Side-chain requirements for a nanobody against a secondary thiamine-phosphate synthase

The target was a secondary thiamine-phosphate synthase enzyme from Euryarchaeota.

Target sequence: MEIEIKTNKRVELIDMTDKAQKIVDIDSGVLIAFCTHTTAGVYINENESGLREDVLTVLDQLVPQQSYRHNRIDNNADSHLKAILVGNSAVIPVENGRLQLGTWQRLFFCEFDGPRQRTLCFKVIPC

Starting nanobody, numbered sequentially along the chain: QVQLQESGGGLVQAGGSLRLSCAASGNLSSFYLTGWYRQAPGKERELVAGIDNDGYTYYADSVKGRFTISRDNAKNTVYLQMNSLKPEDTAVYYCAVIEDDPDSPGRKKHYWGQGTQVTVSS

Structure prediction before any mutation:
Amino acid sequence: MEIEIKTNKRVELIDMTDKAQKIVDIDSGVLIAFCTHTTAGVYINENESGLREDVLTVLDQLVPQQSYRHNRIDNNADSHLKAILVGNSAVIPVENGRLQLGTWQRLFFCEFDGPRQRTLCFKVIPC
Amino acid sequence: QVQLQESGGGLVQAGGSLRLSCAASGNLSSFYLTGWYRQAPGKERELVAGIDNDGYTYYADSVKGRFTISRDNAKNTVYLQMNSLKPEDTAVYYCAVIEDDPDSPGRKKHYWGQGTQVTVSS
């Protein structure tokens, strides 16, 4: 199952938790979220505005603006590196038809090279 | 109670296109998920494409890039544009809406149309 996401900014964090819950069609098992884009990623953490800003600030500190070799091909090496640091997959247990997230856990899709039409892929595995 | 009426099915050659329509008696934009399921003979009913109350679109891997779901809120109608049709797309296609089940919190309730046959010949 794939969900289409329209991003509106170069850098954007989107809470996809409720969308992921909509595609859970099993009572028990595992949901895998997988980002198929090299300039976007996923993570699971709290949806708090200060923390979201801190995530972006720390990523900017870890991946500063500079002359990366990939910029000879595309002018987006920083977007690729941020996507690598964040990661491209999440795994969430399912019980009673519900994602077994902690109270403060949300599934985020991270845009680093928007605006774009993006896809977040999901596999739902009964077990 | 919502009532759903599908139209636009039929017989088409492989590589052809069809457009399915589903008219609803209720406000489609308020439902948790509105979409199209299909059931081939001897197979389970599967979600093909959906659109949610926030306008996010969902596609089965087997139809991504070939099928497009859309919704016209003014007409309370959802559409499935099916391009590059293959013989394996042959099935009964059902319009469906999903809402929270008021009798079982945390569970979803499906409302189904009667279905429309799509047959793709080689």

All structures and effects on binding reported here came from computation, not from experiment.

The first round tested T57K in CDR2, where the threonine had made two hydrogen bonds with target E4, one of them backbone to backbone. Introduced into the starting nanobody, T57K was a predicted improvement for binding. The lysine kept the backbone bond and rested against E4, while the binder's K64 lost its packing and salt bridge there. A positive charge beside this glutamate may have been favorable, although K57 formed no salt bridge. The variant became the reference, the best design so far.

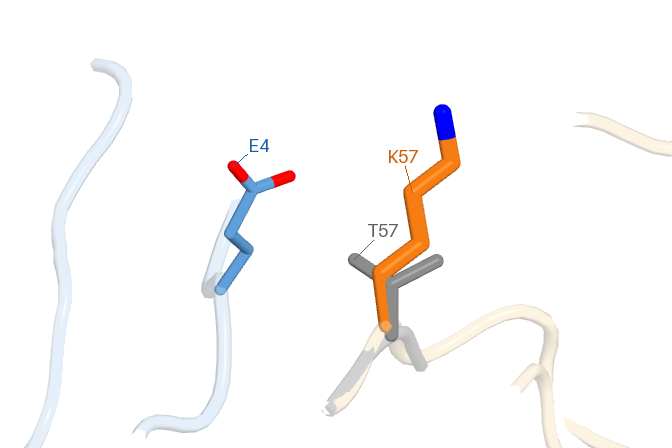
T57K beside target E4, with the old side chain in gray, the new one in orange and target residues in blue. In every panel, a dashed line is a polar contact in that particular model; some don't hold up in repeat predictions, and the text doesn't count them.

Round two made Y58F at a CDR2 tyrosine that lay against target I3, K22 and I23. The variant's computed binding was stronger than that of the reference. Phenylalanine retained these contacts and also touched target K19. Two isoleucines and the hydrocarbon stems of two lysines offer a largely nonpolar surface, which plausibly suited the ring even without its hydroxyl. Y58F was carried forward.

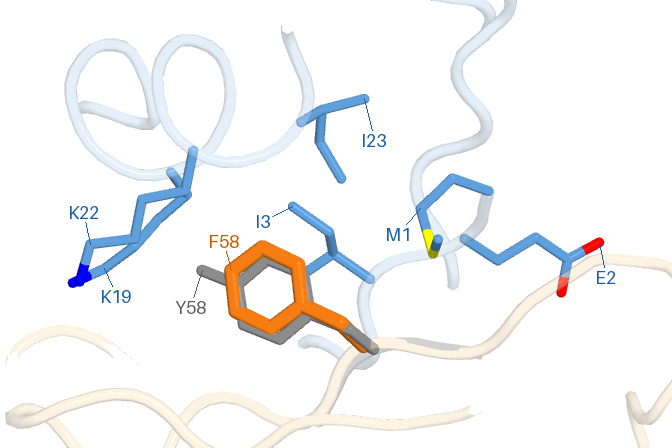
Y58F with target I3, K19, K22 and I23.

Round three introduced K109R in CDR3, where the lysine had no persistent contact with the target. The mutation left predicted binding essentially unchanged. Arginine made no lasting contact either, as might be expected of a swap that preserved charge away from the interface. The reference kept K109.

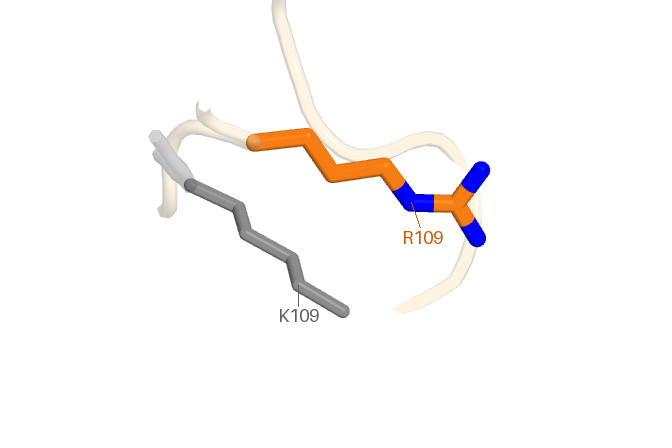
K109R, with no target residue near enough to be drawn.

Round four combined Y32D+D52I+F58K+Y59H. In CDR1, Y32 had leaned on target K22 and made a backbone hydrogen bond to it. In CDR2, D52 had formed salt bridges with target K19 and K22, F58 had covered the nonpolar patch, and Y59 had paired its backbone with target E2 and touched E4. Once these mutations were in the sequence, predicted affinity was far lower, and no reliable binding arrangement emerged. Removing an acid and adding a lysine near two target lysines probably contributed, but no single mutation could be blamed. The set was discarded.

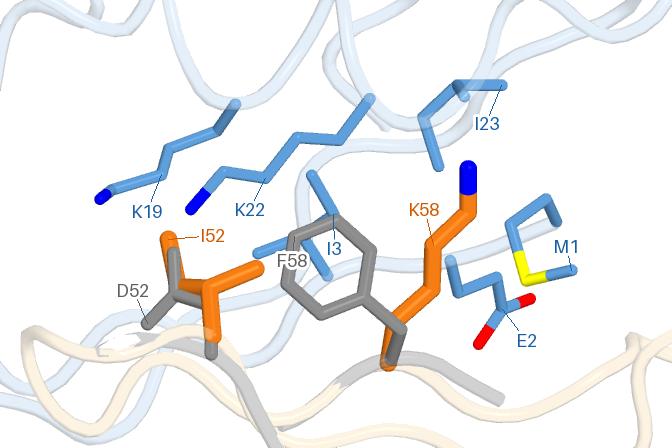
F58K and D52I superimposed on the reference pose, with target I3, K19, K22 and I23.

Round five tested D52Y alone, replacing the aspartate that lay against target K19 and K22 and paired with both charges. The computed verdict was greatly reduced binding. The variant could not be placed on the target with confidence. Tyrosine is neutral and much larger, so lost charge pairing, crowding or both may have been responsible. D52 was retained.

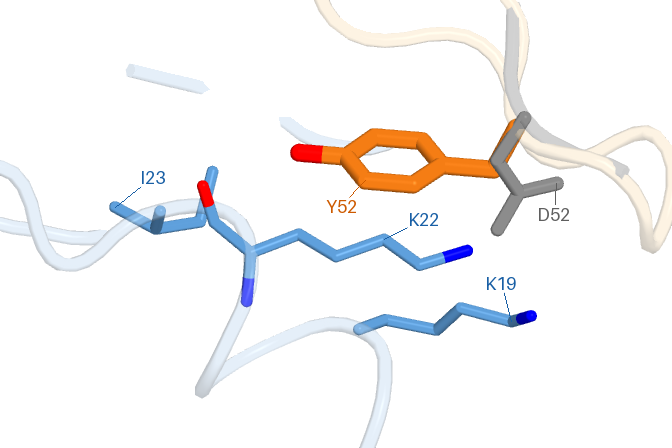
D52Y superimposed on the reference pose, with target K19, K22 and I23.

Round six made K57I, at the lysine whose backbone was hydrogen bonded to that of target E4. Edited in this way, the nanobody was expected to bind less strongly. Isoleucine preserved that bond and touched E4, but the binder's Y32 lost its backbone hydrogen bond to target K22. Since lysine had also outperformed threonine, a long, positive side chain seemed to suit this acidic neighbor better than a branched, neutral one. K57 stayed.

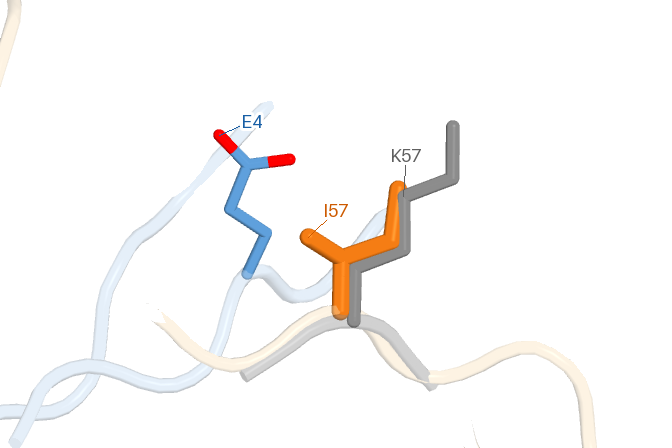
K57I beside target E4.

Round seven returned to the aspartate bridging target K19 and K22, with D52W. In the reference background, this mutation was a large predicted setback. No dependable model of the complex resulted. Like tyrosine, tryptophan put a bulky, uncharged ring in place of a small acid, again leaving size and charge as inseparable explanations. It was not adopted.

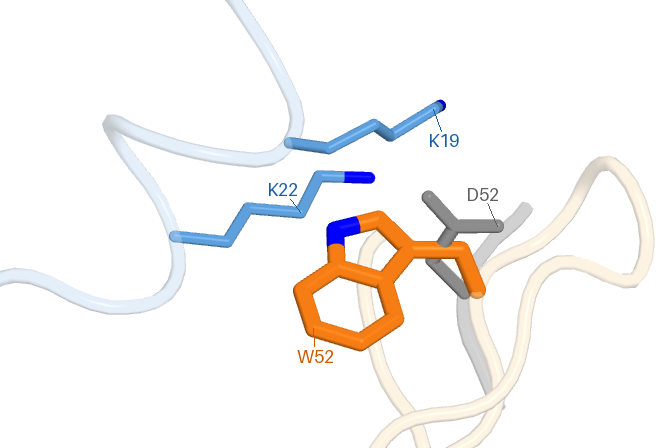
D52W superimposed on the reference pose, with target K19 and K22.

Round eight examined Y56F in CDR2, where the tyrosine sat against target I3, M16 and K19. Modelled binding of this variant was weaker than that of the reference. Phenylalanine touched the same three residues. Elsewhere, the binder's F58 exchanged contact with target K22 for M1, and its K108 gained a hydrogen bond to the backbone of target V24. The hydroxyl apparently mattered, although the contacts did not show why. Y56 was kept.

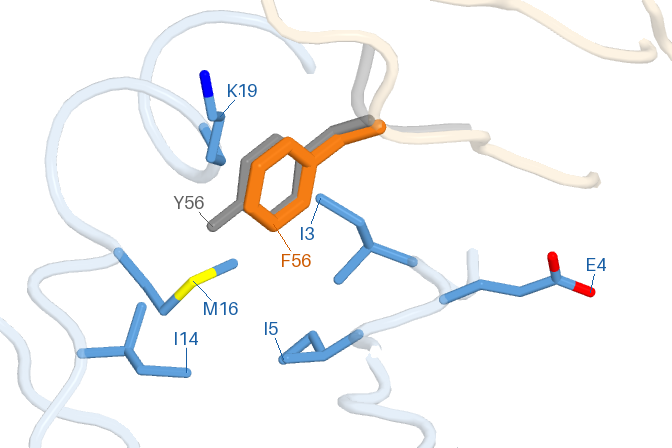
Y56F with nearby target residues, including I3, I5, M16 and K19.

Round nine tried Y56I at the same ring, which rested on target I3, M16 and K19. The mutation sharply weakened predicted binding. Whereas phenylalanine had preserved the complex, isoleucine yielded no trustworthy placement. Hydrophobicity alone thus seemed insufficient, perhaps because a short, branched side chain could not span the surface covered by a flat ring. The reference was unchanged.

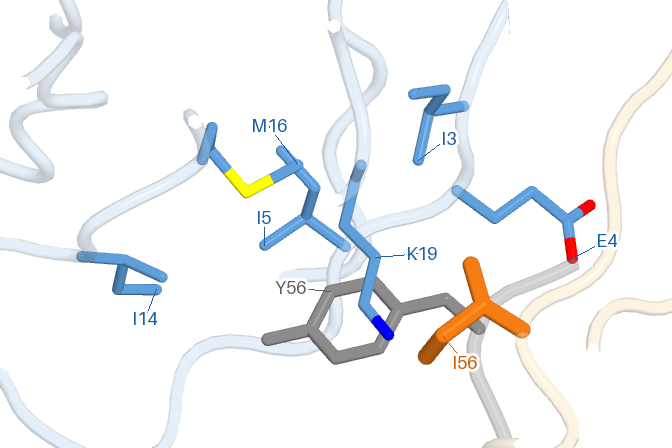
Y56I with nearby target residues, including I3, I5, M16 and K19.

Round ten introduced D54K at a CDR2 aspartate that touched target K19 and formed a salt bridge with it. With this mutation in place, computed affinity was much lower. The binder's position on the target became uncertain, most likely because the charge reversal turned attraction to K19 into repulsion. D54 remained.

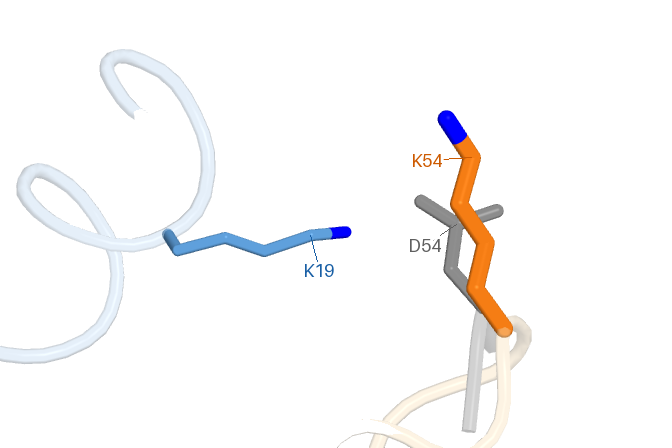
D54K superimposed on the reference pose, beside target K19.

Round eleven combined D52Y+D54S+K57T+F58Y. The two aspartates had supplied the salt bridges to target K19 and K22, K57 had bonded to the backbone of target E4, and F58 had lain on the patch around target I3 and I23. The predicted verdict was severely reduced binding, again without a convincing complex. D52Y had done as much alone, so the result said little about the other three mutations. None was carried forward.

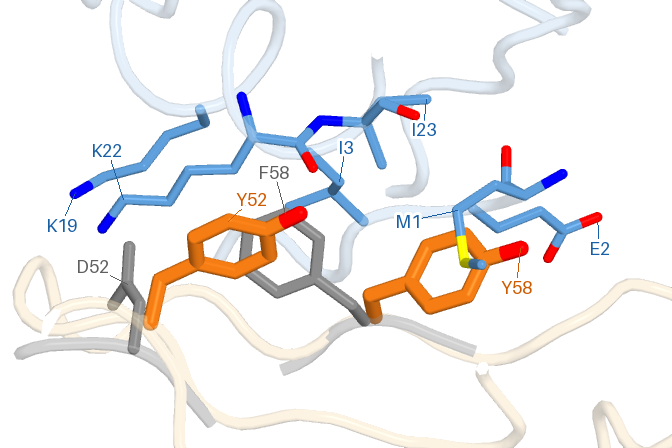
D52Y and F58Y superimposed on the reference pose, with target I3, K19, K22 and I23.

Round twelve made N53E in CDR2, where the asparagine had been hydrogen bonded to target K22. So edited, the nanobody was predicted to bind more strongly. Glutamate replaced the neutral hydrogen bond with a salt bridge to the same lysine. A third acid, between D52 and D54, probably complemented the positive charge of this target helix more fully. The variant became the reference.

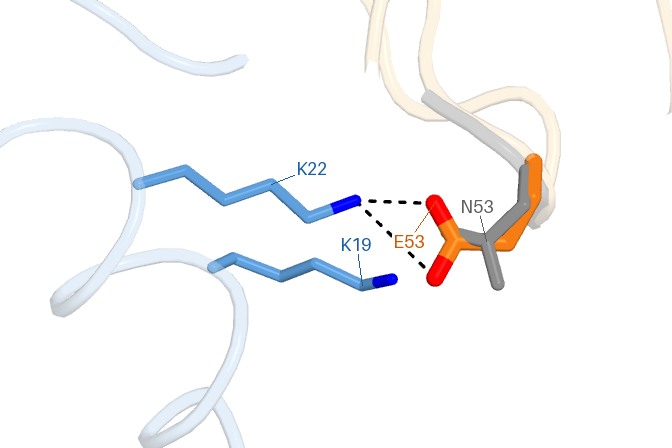
N53E with target K19 and K22.

Round thirteen combined Y32S+F58Y+G106N+R107H. Y32 had made its packing contact and backbone bond with target K22, F58 had touched target I3, K19, K22 and I23, and the two CDR3 residues had lacked stable contacts. Introduced together, the mutations were a predicted improvement. S32 kept the backbone bond and added a second hydrogen bond to K22, while Y58 matched the contacts of phenylalanine. N106 and H107 reached target loop residues G97 and R98, respectively.

Elsewhere in this variant, the binder's K108 settled against K22 and bonded to its backbone, Y56 gained contact with target I5, and D52 lost its salt bridge to K22. The broader interface may explain the gain, but no mutation could be credited individually, least of all F58Y, which reversed an earlier favorable change. All four entered the reference.

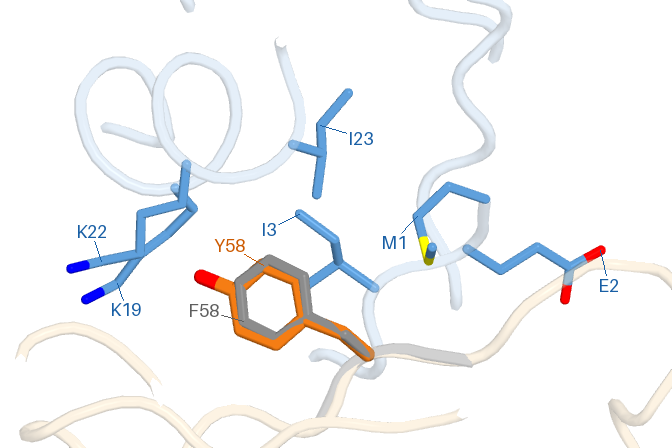
F58Y with target I3, K19, K22 and I23.

Round fourteen tested Y56P at the tyrosine that now covered target I3, I5, M16 and K19. This variant's computed binding was far weaker than that of the reference. Proline reached only I3 and K19. The binder's D52 regained its salt bridge to target K22, and Y58 gained contacts with target M1 and the K19 backbone, but both stopped packing against K22, and S32 lost a hydrogen bond to it. As with isoleucine, losing the broad ring was a likely cause, and proline may also have strained the backbone. The mutation was rejected.

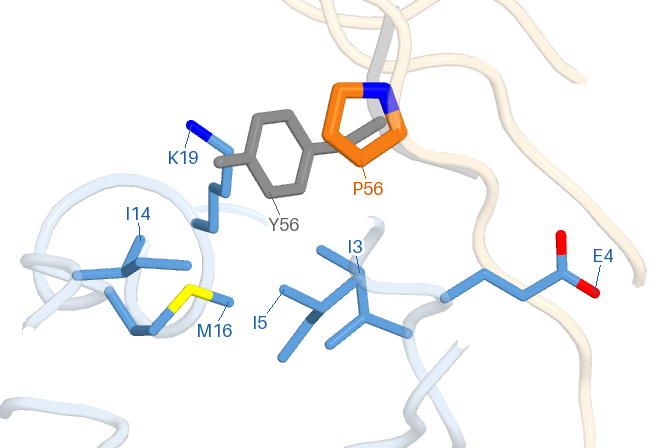
Y56P with nearby target residues, including I3, I5, M16 and K19.

Round fifteen combined S32A+D54E+Y58F+N106T. S32 had made two hydrogen bonds to target K22, D54 had paired with target K19, Y58 had touched target I3, K19, K22 and I23, and N106 had rested on target G97. Together, the mutations weakened predicted binding. A32 kept only the backbone bond, F58 traded K22 for target M1, and T106 merely grazed target D25 and G97. E54 preserved its salt bridge, and the binder's D52 recovered one with K22. Looser contact around K22 and G97 may have outweighed this, although the individual effects were not separable. The reference stood.

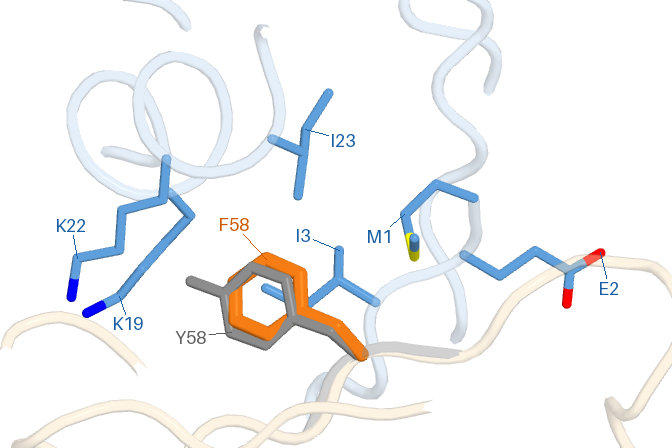
Y58F with target M1, I3, K19, K22 and I23.

The best design overall came from round thirteen. It differed from the start by Y32S+N53E+T57K+G106N+R107H and was predicted to bind far better, through a confidently modelled interface.

Final sequence: QVQLQESGGGLVQAGGSLRLSCAASGNLSSFSLTGWYRQAPGKERELVAGIDEDGYKYYADSVKGRFTISRDNAKNTVYLQMNSLKPEDTAVYYCAVIEDDPDSPNHKKHYWGQGTQVTVSS

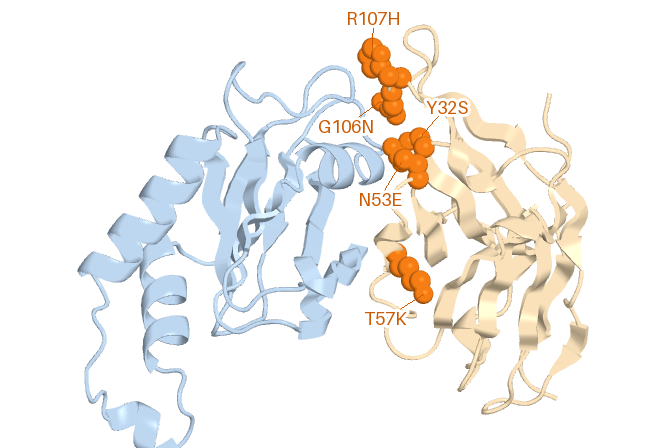
The final complex, with the target in pale blue, the binder in pale orange and side chains that differ from the start as orange spheres.

Taken together, the predictions favored a binder whose CDR2 met the target's helical K19 and K22 with acids at positions 52, 53 and 54, and covered the nonpolar surface around target I3, I5, M16 and I23 with aromatic rings. Tyrosine was preferred at binder position 56, whereas either tyrosine or phenylalanine served at 58. Along the target's N-terminal strand, the favored design paired the backbones of binder residues 57 and 59 with E4 and E2, with lysine the best residue tried at 57. Its framework D61 and K64 added salt bridges to target K123 and E2, though neither was varied. Serine at 32, asparagine at 106 and histidine at 107 were supported only as part of a group. The predictions argued against bulky neutral residues at 52, a positive charge at 54, isoleucine at 57, and loss of the hydroxyl or, above all, the ring at 56.